Researcher: The target is an ACT domain-containing protein from Bacillaceae.

Target sequence: MGSACLNFNIRTQFTFTVSDRDLSRILNGLAEESVNINGYFQTLAGKTFNFVRMVVGTSEEERERDIRAVRKVMKHIGVRYKENQVIQLLDSISGVPGQINAIFDTLWCKMQVRAVYLGEDSTIYLDVSNIGYAIRLLSEENPPRCLDV

Starting nanobody, numbered sequentially: QVQLVESGGGLVQAGDSLRLACAASGIFSRLNMIGWFRQAPGKEREYIARIITVVDLTYYADSVKGRYTISRDNAKNTAYLQMNSLKPEDTANYYCAANKNISSGTGEEYFDYWGQGTQVTVSS

Modeller: Every structure and effect on binding here comes from computational prediction, not measurement.

Researcher: The first mutant is Y59K, in the binder's CDR2, where Tyr59 just grazes target Ile135. What happens?

Modeller: Predicted binding is greatly reduced, so the starting design remains the reference. The mutant cannot be placed reliably on the target. The added positive charge may be unwelcome, though no contacts show why.

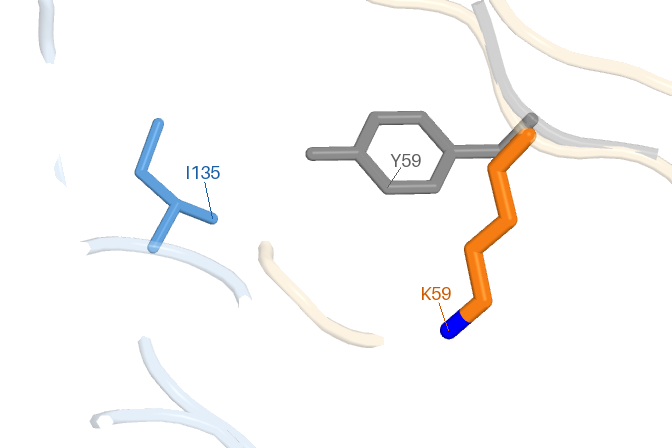
Y59K overlaid on the reference pose near target Ile135, with the old side chain gray, the new one orange and target residues blue. Each close-up shows one of several predicted models, with close polar atoms joined by dashes; only those that persist from model to model count as bonds in the text.

Researcher: What about S29K in CDR1? Ser29 rests against target Glu61 and hydrogen-bonds to it.

Modeller: Predicted binding is sharply reduced, and no convincing pose emerges. Lysine looks a natural partner for glutamate, but this spot may need a short hydrogen-bonding side chain more than an opposite charge.

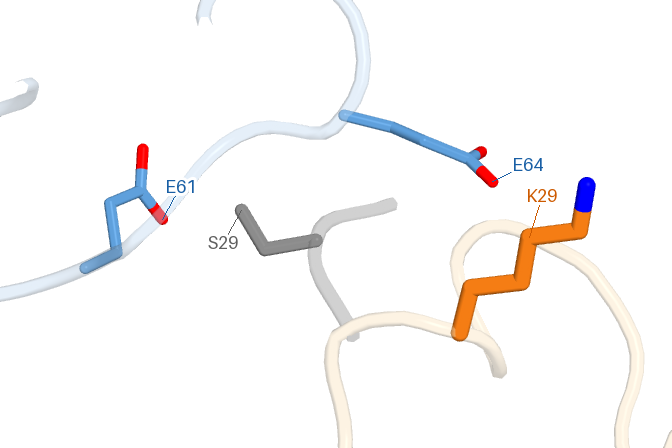
S29K overlaid on the reference pose, with target Glu61 and Glu64.

Researcher: N32Q lengthens a CDR1 side chain that hydrogen-bonds to target Asn9. How does it fare?

Modeller: Predicted binding is improved, and this mutant becomes the reference. Gln32 lies against target Asn9 and Ile10 and hydrogen-bonds to the Ile10 backbone, which its extra methylene probably brings within reach. Binder Arg30 also gains a backbone hydrogen bond with target Glu62, while binder Asn101 packs against target Asn9 and bonds to the target's Glu60 backbone.

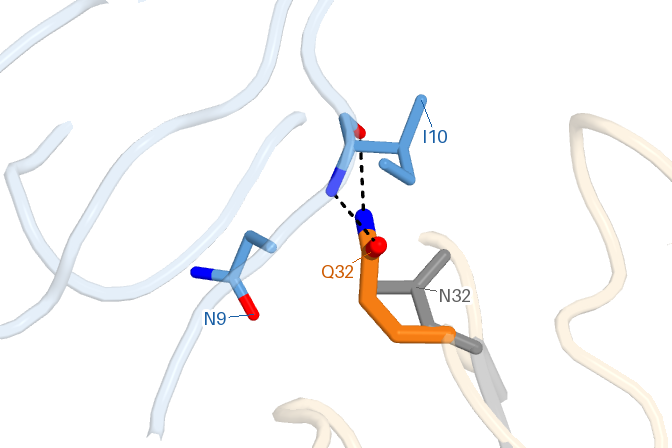
N32Q beside target Asn9 and Ile10.

Researcher: In CDR3, Ser103 hydrogen-bonds to target Asn7. What does S103R do?

Modeller: It reduces predicted binding. Arg103 lies against target Cys5 and Asn7 without that hydrogen bond, and the binder loses its new Arg30 backbone bond and Asn101's packing with target Asn9. The larger side chain may disturb how the loop sits.

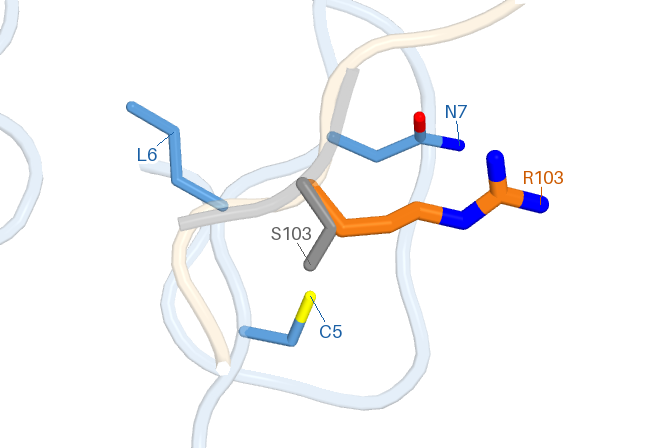
S103R with target Cys5, Leu6 and Asn7.

Researcher: And V54A? Val54, in CDR2, contacts target Ile10 and Gln85.

Modeller: With alanine, predicted binding is improved, so the reference now carries N32Q and V54A. Ala54 touches only target Ile10. Binder Val55 loses its contact with that residue, and binder Lys100 its salt bridge to target Glu61. Removing a branched side chain might relieve crowding, but the contacts themselves do not explain the gain.

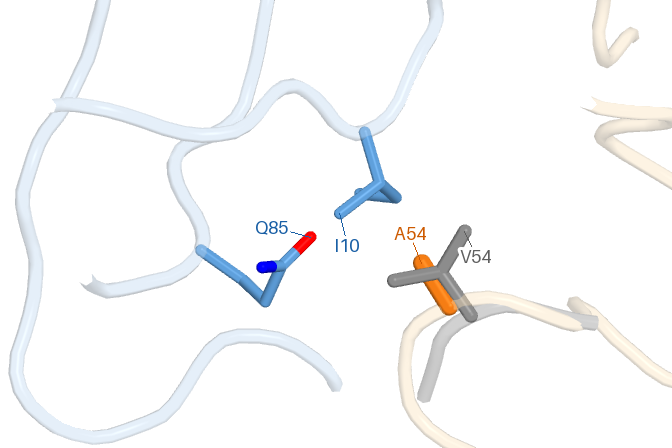
V54A beside target Ile10 and Gln85.

Researcher: Next is R30F. Binder Arg30 hydrogen-bonds to the target's Ile10 backbone, Thr12 and Gln85, and holds target Glu62 through a salt bridge and a backbone bond.

Modeller: Here predicted binding is reduced. Phe30 finds no lasting contact, binder Ser29 lets go of target Glu61, and binder Gln32 stops packing against target Ile10, although binder Val55 regains it. The likely cause is that a nonpolar ring cannot replace arginine's charge and hydrogen-bond donors.

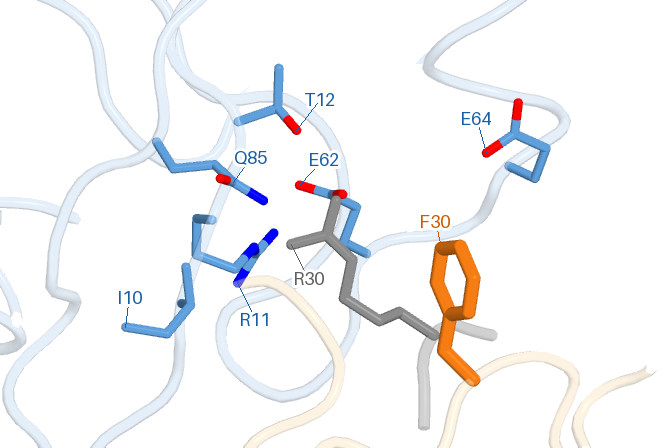
R30F among target Ile10, Thr12, Glu62 and Gln85.

Researcher: What does S103R do with V54A present? Binder Ser103 still hydrogen-bonds to target Asn7.

Modeller: Predicted binding is again reduced. This time Arg103 keeps a hydrogen bond to target Asn7 while packing against it and Cys5. That points to the size of arginine more than to a missing bond.

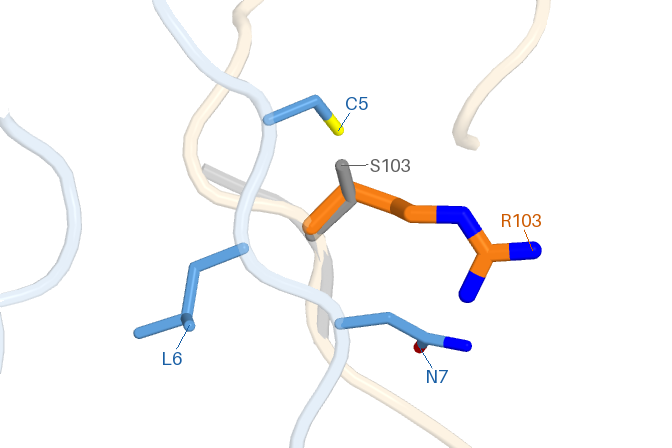
S103R on the V54A background, with target Cys5, Leu6 and Asn7.

Researcher: V55T swaps a methyl for a hydroxyl in CDR2, where Val55 leans on target Gln85. What follows?

Modeller: A large reduction in predicted binding. Thr55 contacts target Ile10 instead, binder Gln32 loses its packing there, and the backbone of binder Ala54 gains a hydrogen bond to target Gln85. Since the two side chains are similar in shape, the cost may come from putting a polar group against a hydrophobic surface.

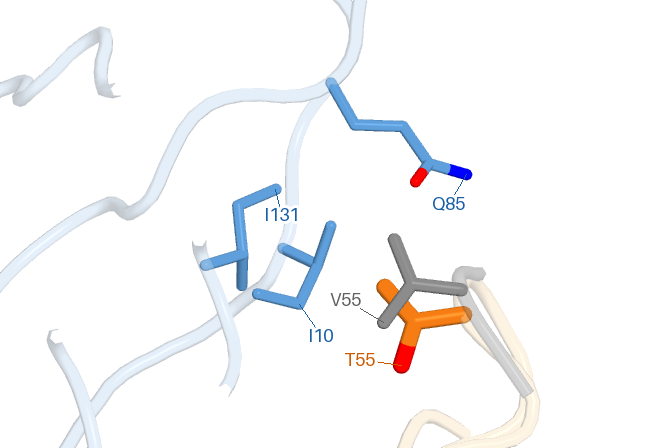
V55T with target Ile10, Gln85 and Ile131.

Researcher: How about M33E? Met33, in CDR1, has no persistent contact with the target.

Modeller: Predicted binding is strongly reduced. Glu33 makes no lasting contact either, and binder Ile102 loses its packing against target Asn9, which hardly explains so large an effect. Methionine may support the loops from within the nanobody, where a charge would be costly.

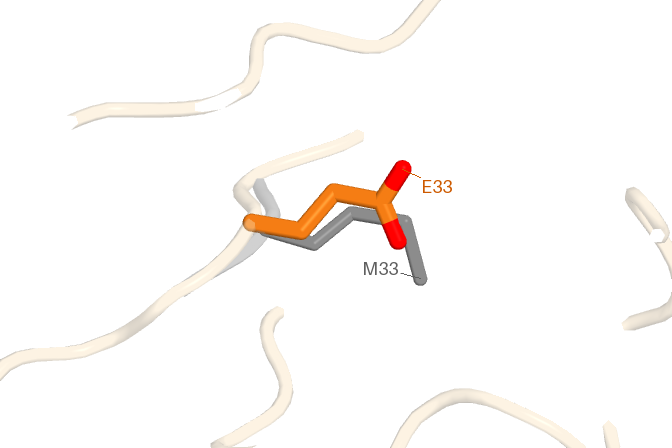
M33E, with no target residue close enough to draw.

Researcher: Binder Ile102 sits against target Phe8 and Asn9, and its backbone hydrogen-bonds to that of Phe8. What comes of I102Y?

Modeller: Tyrosine greatly reduces predicted binding, leaving no trustworthy pose. Its broad ring may not fit where the two backbones must lie close together.

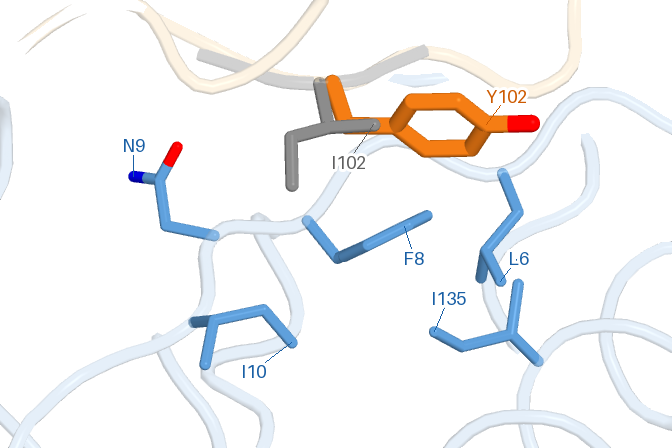
I102Y with target Leu6, Phe8, Asn9, Ile10 and Ile135.

Researcher: Y59N puts a small amide where binder Tyr59 brushes target Ile135. What is the result?

Modeller: Predicted binding is about unchanged, and the reference keeps tyrosine. Asn59 has no stable target contact, while binder Phe28 gains a backbone hydrogen bond with target Glu64. The aromatic ring appears dispensable.

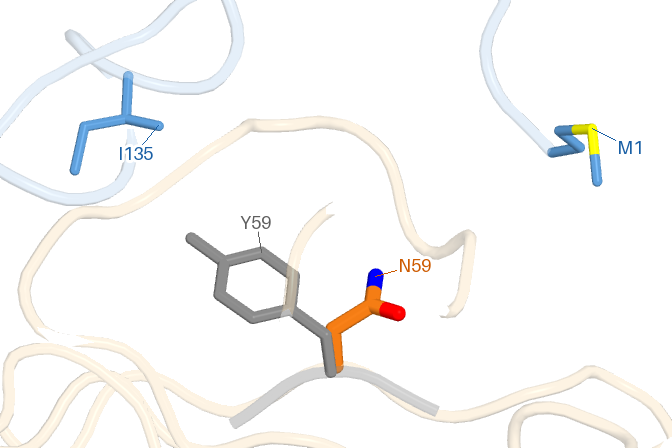
Y59N near target Met1 and Ile135.

Researcher: And S103F, replacing the binder serine that hydrogen-bonds to target Asn7?

Modeller: That substitution reduces predicted binding. Phe103 lies against target Cys5 and Asn7 without the bond, and binder Asn101 switches its hydrogen bond from target Asn9 to Asn7. Phenylalanine and arginine differ chemically, so their shared bulk is the likelier problem.

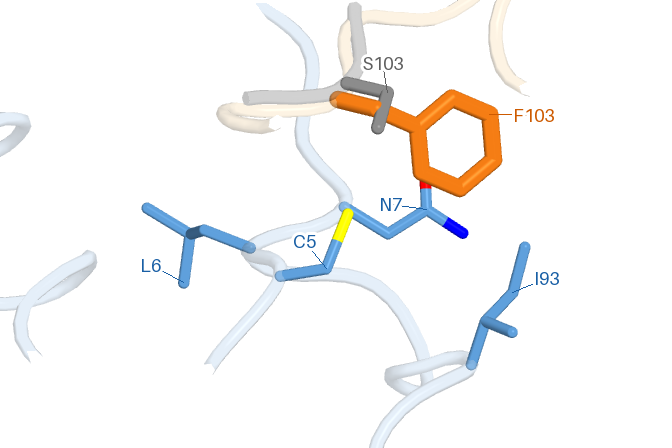
S103F with target Cys5, Leu6, Asn7 and Ile93.

Researcher: Y59E brings a negative charge to where binder Tyr59 skims target Ile135. How does that compare?

Modeller: It leaves predicted binding essentially unchanged and is not carried forward. Glu59 holds no target residue, though binder Lys100 recovers its salt bridge with target Glu61. With asparagine and glutamate both tolerated, lysine's penalty plausibly reflects its positive charge.

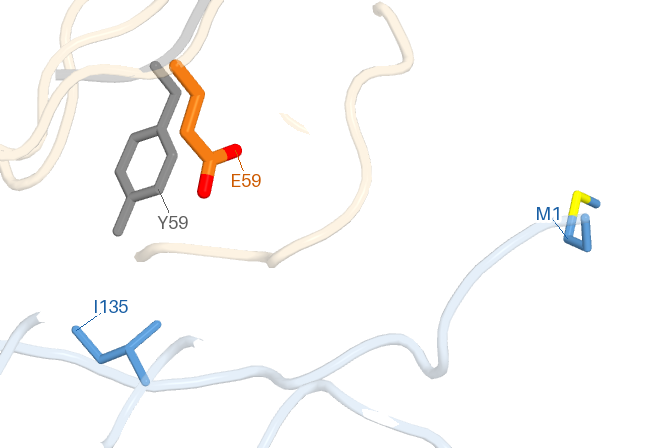
Y59E near target Met1 and Ile135.

Researcher: In CDR3, Gly105 only just reaches target Cys5. What about G105M?

Modeller: Predicted binding stays roughly unchanged, so glycine remains. Met105 settles against target Cys5 as binder Tyr110 loses that contact, and binder Phe28 gains a backbone bond with target Glu64. One hydrophobic contact may simply replace another.

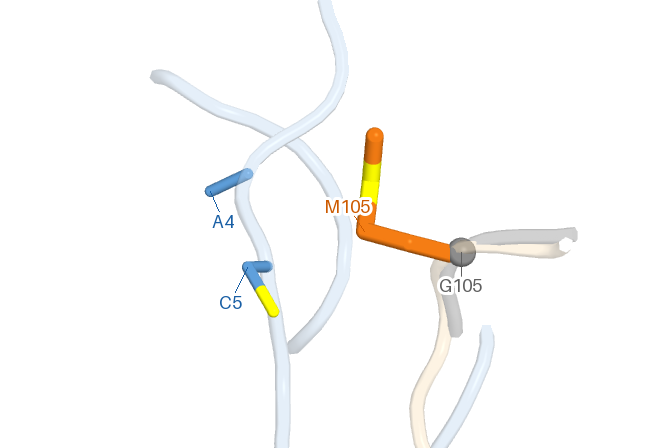
G105M beside target Ala4 and Cys5.

Researcher: V55L enlarges the binder valine that rests on target Gln85. What happens?

Modeller: With leucine, predicted binding is reduced. Leu55 reaches target Ile10, Gln85 and Ile131, but binder Leu57 comes away from target Gly132. The extra volume may displace the rest of CDR2.

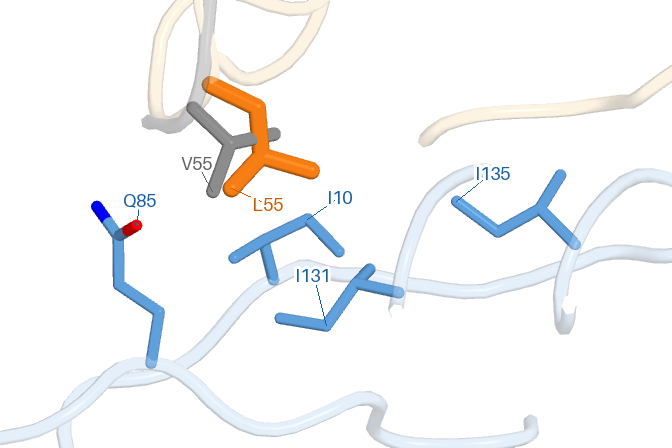
V55L among target Ile10, Gln85, Ile131 and Ile135.

Researcher: Which design is best overall?

Modeller: The one carrying N32Q and V54A. Its predicted binding is greatly improved over the start, with moderate confidence in the modelled interface.

Final sequence: QVQLVESGGGLVQAGDSLRLACAASGIFSRLQMIGWFRQAPGKEREYIARIITAVDLTYYADSVKGRYTISRDNAKNTAYLQMNSLKPEDTANYYCAANKNISSGTGEEYFDYWGQGTQVTVSS

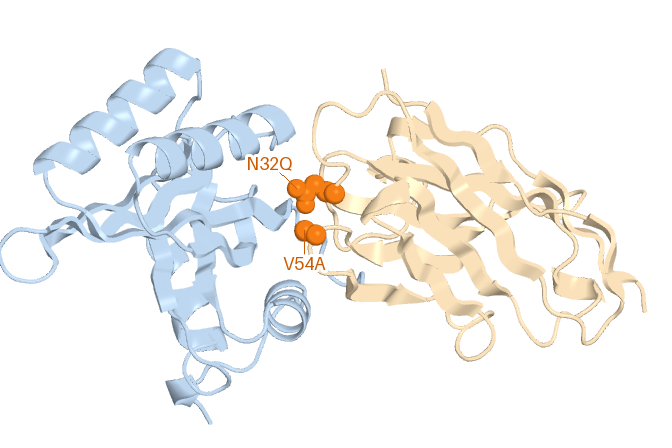
The final complex, with the target pale blue, the binder pale orange and the N32Q and V54A side chains as orange spheres.

Researcher: What does this target want from a binder?

Modeller: In CDR1, the predictions favor a polar network: Ser29 against target Glu61, Arg30 linking target Ile10, Thr12, Glu62 and Gln85, and Gln32 reaching the target's Ile10 backbone. In CDR2 they favor compact nonpolar side chains, with Ala54 on target Ile10 and Val55 on target Gln85, while binder Ile52 and Leu57 meet target Phe8 and Gly132. In CDR3, Ile102 and Ser104 pair their backbones with target Phe8 and Leu6, and the binder's small Ser103 bonds to target Asn7.

On the binder, they argue against lysine at 29 or 59, aromatic replacements at 30 or 102, glutamate at 33, added polarity or size at 55, and bulk at 103.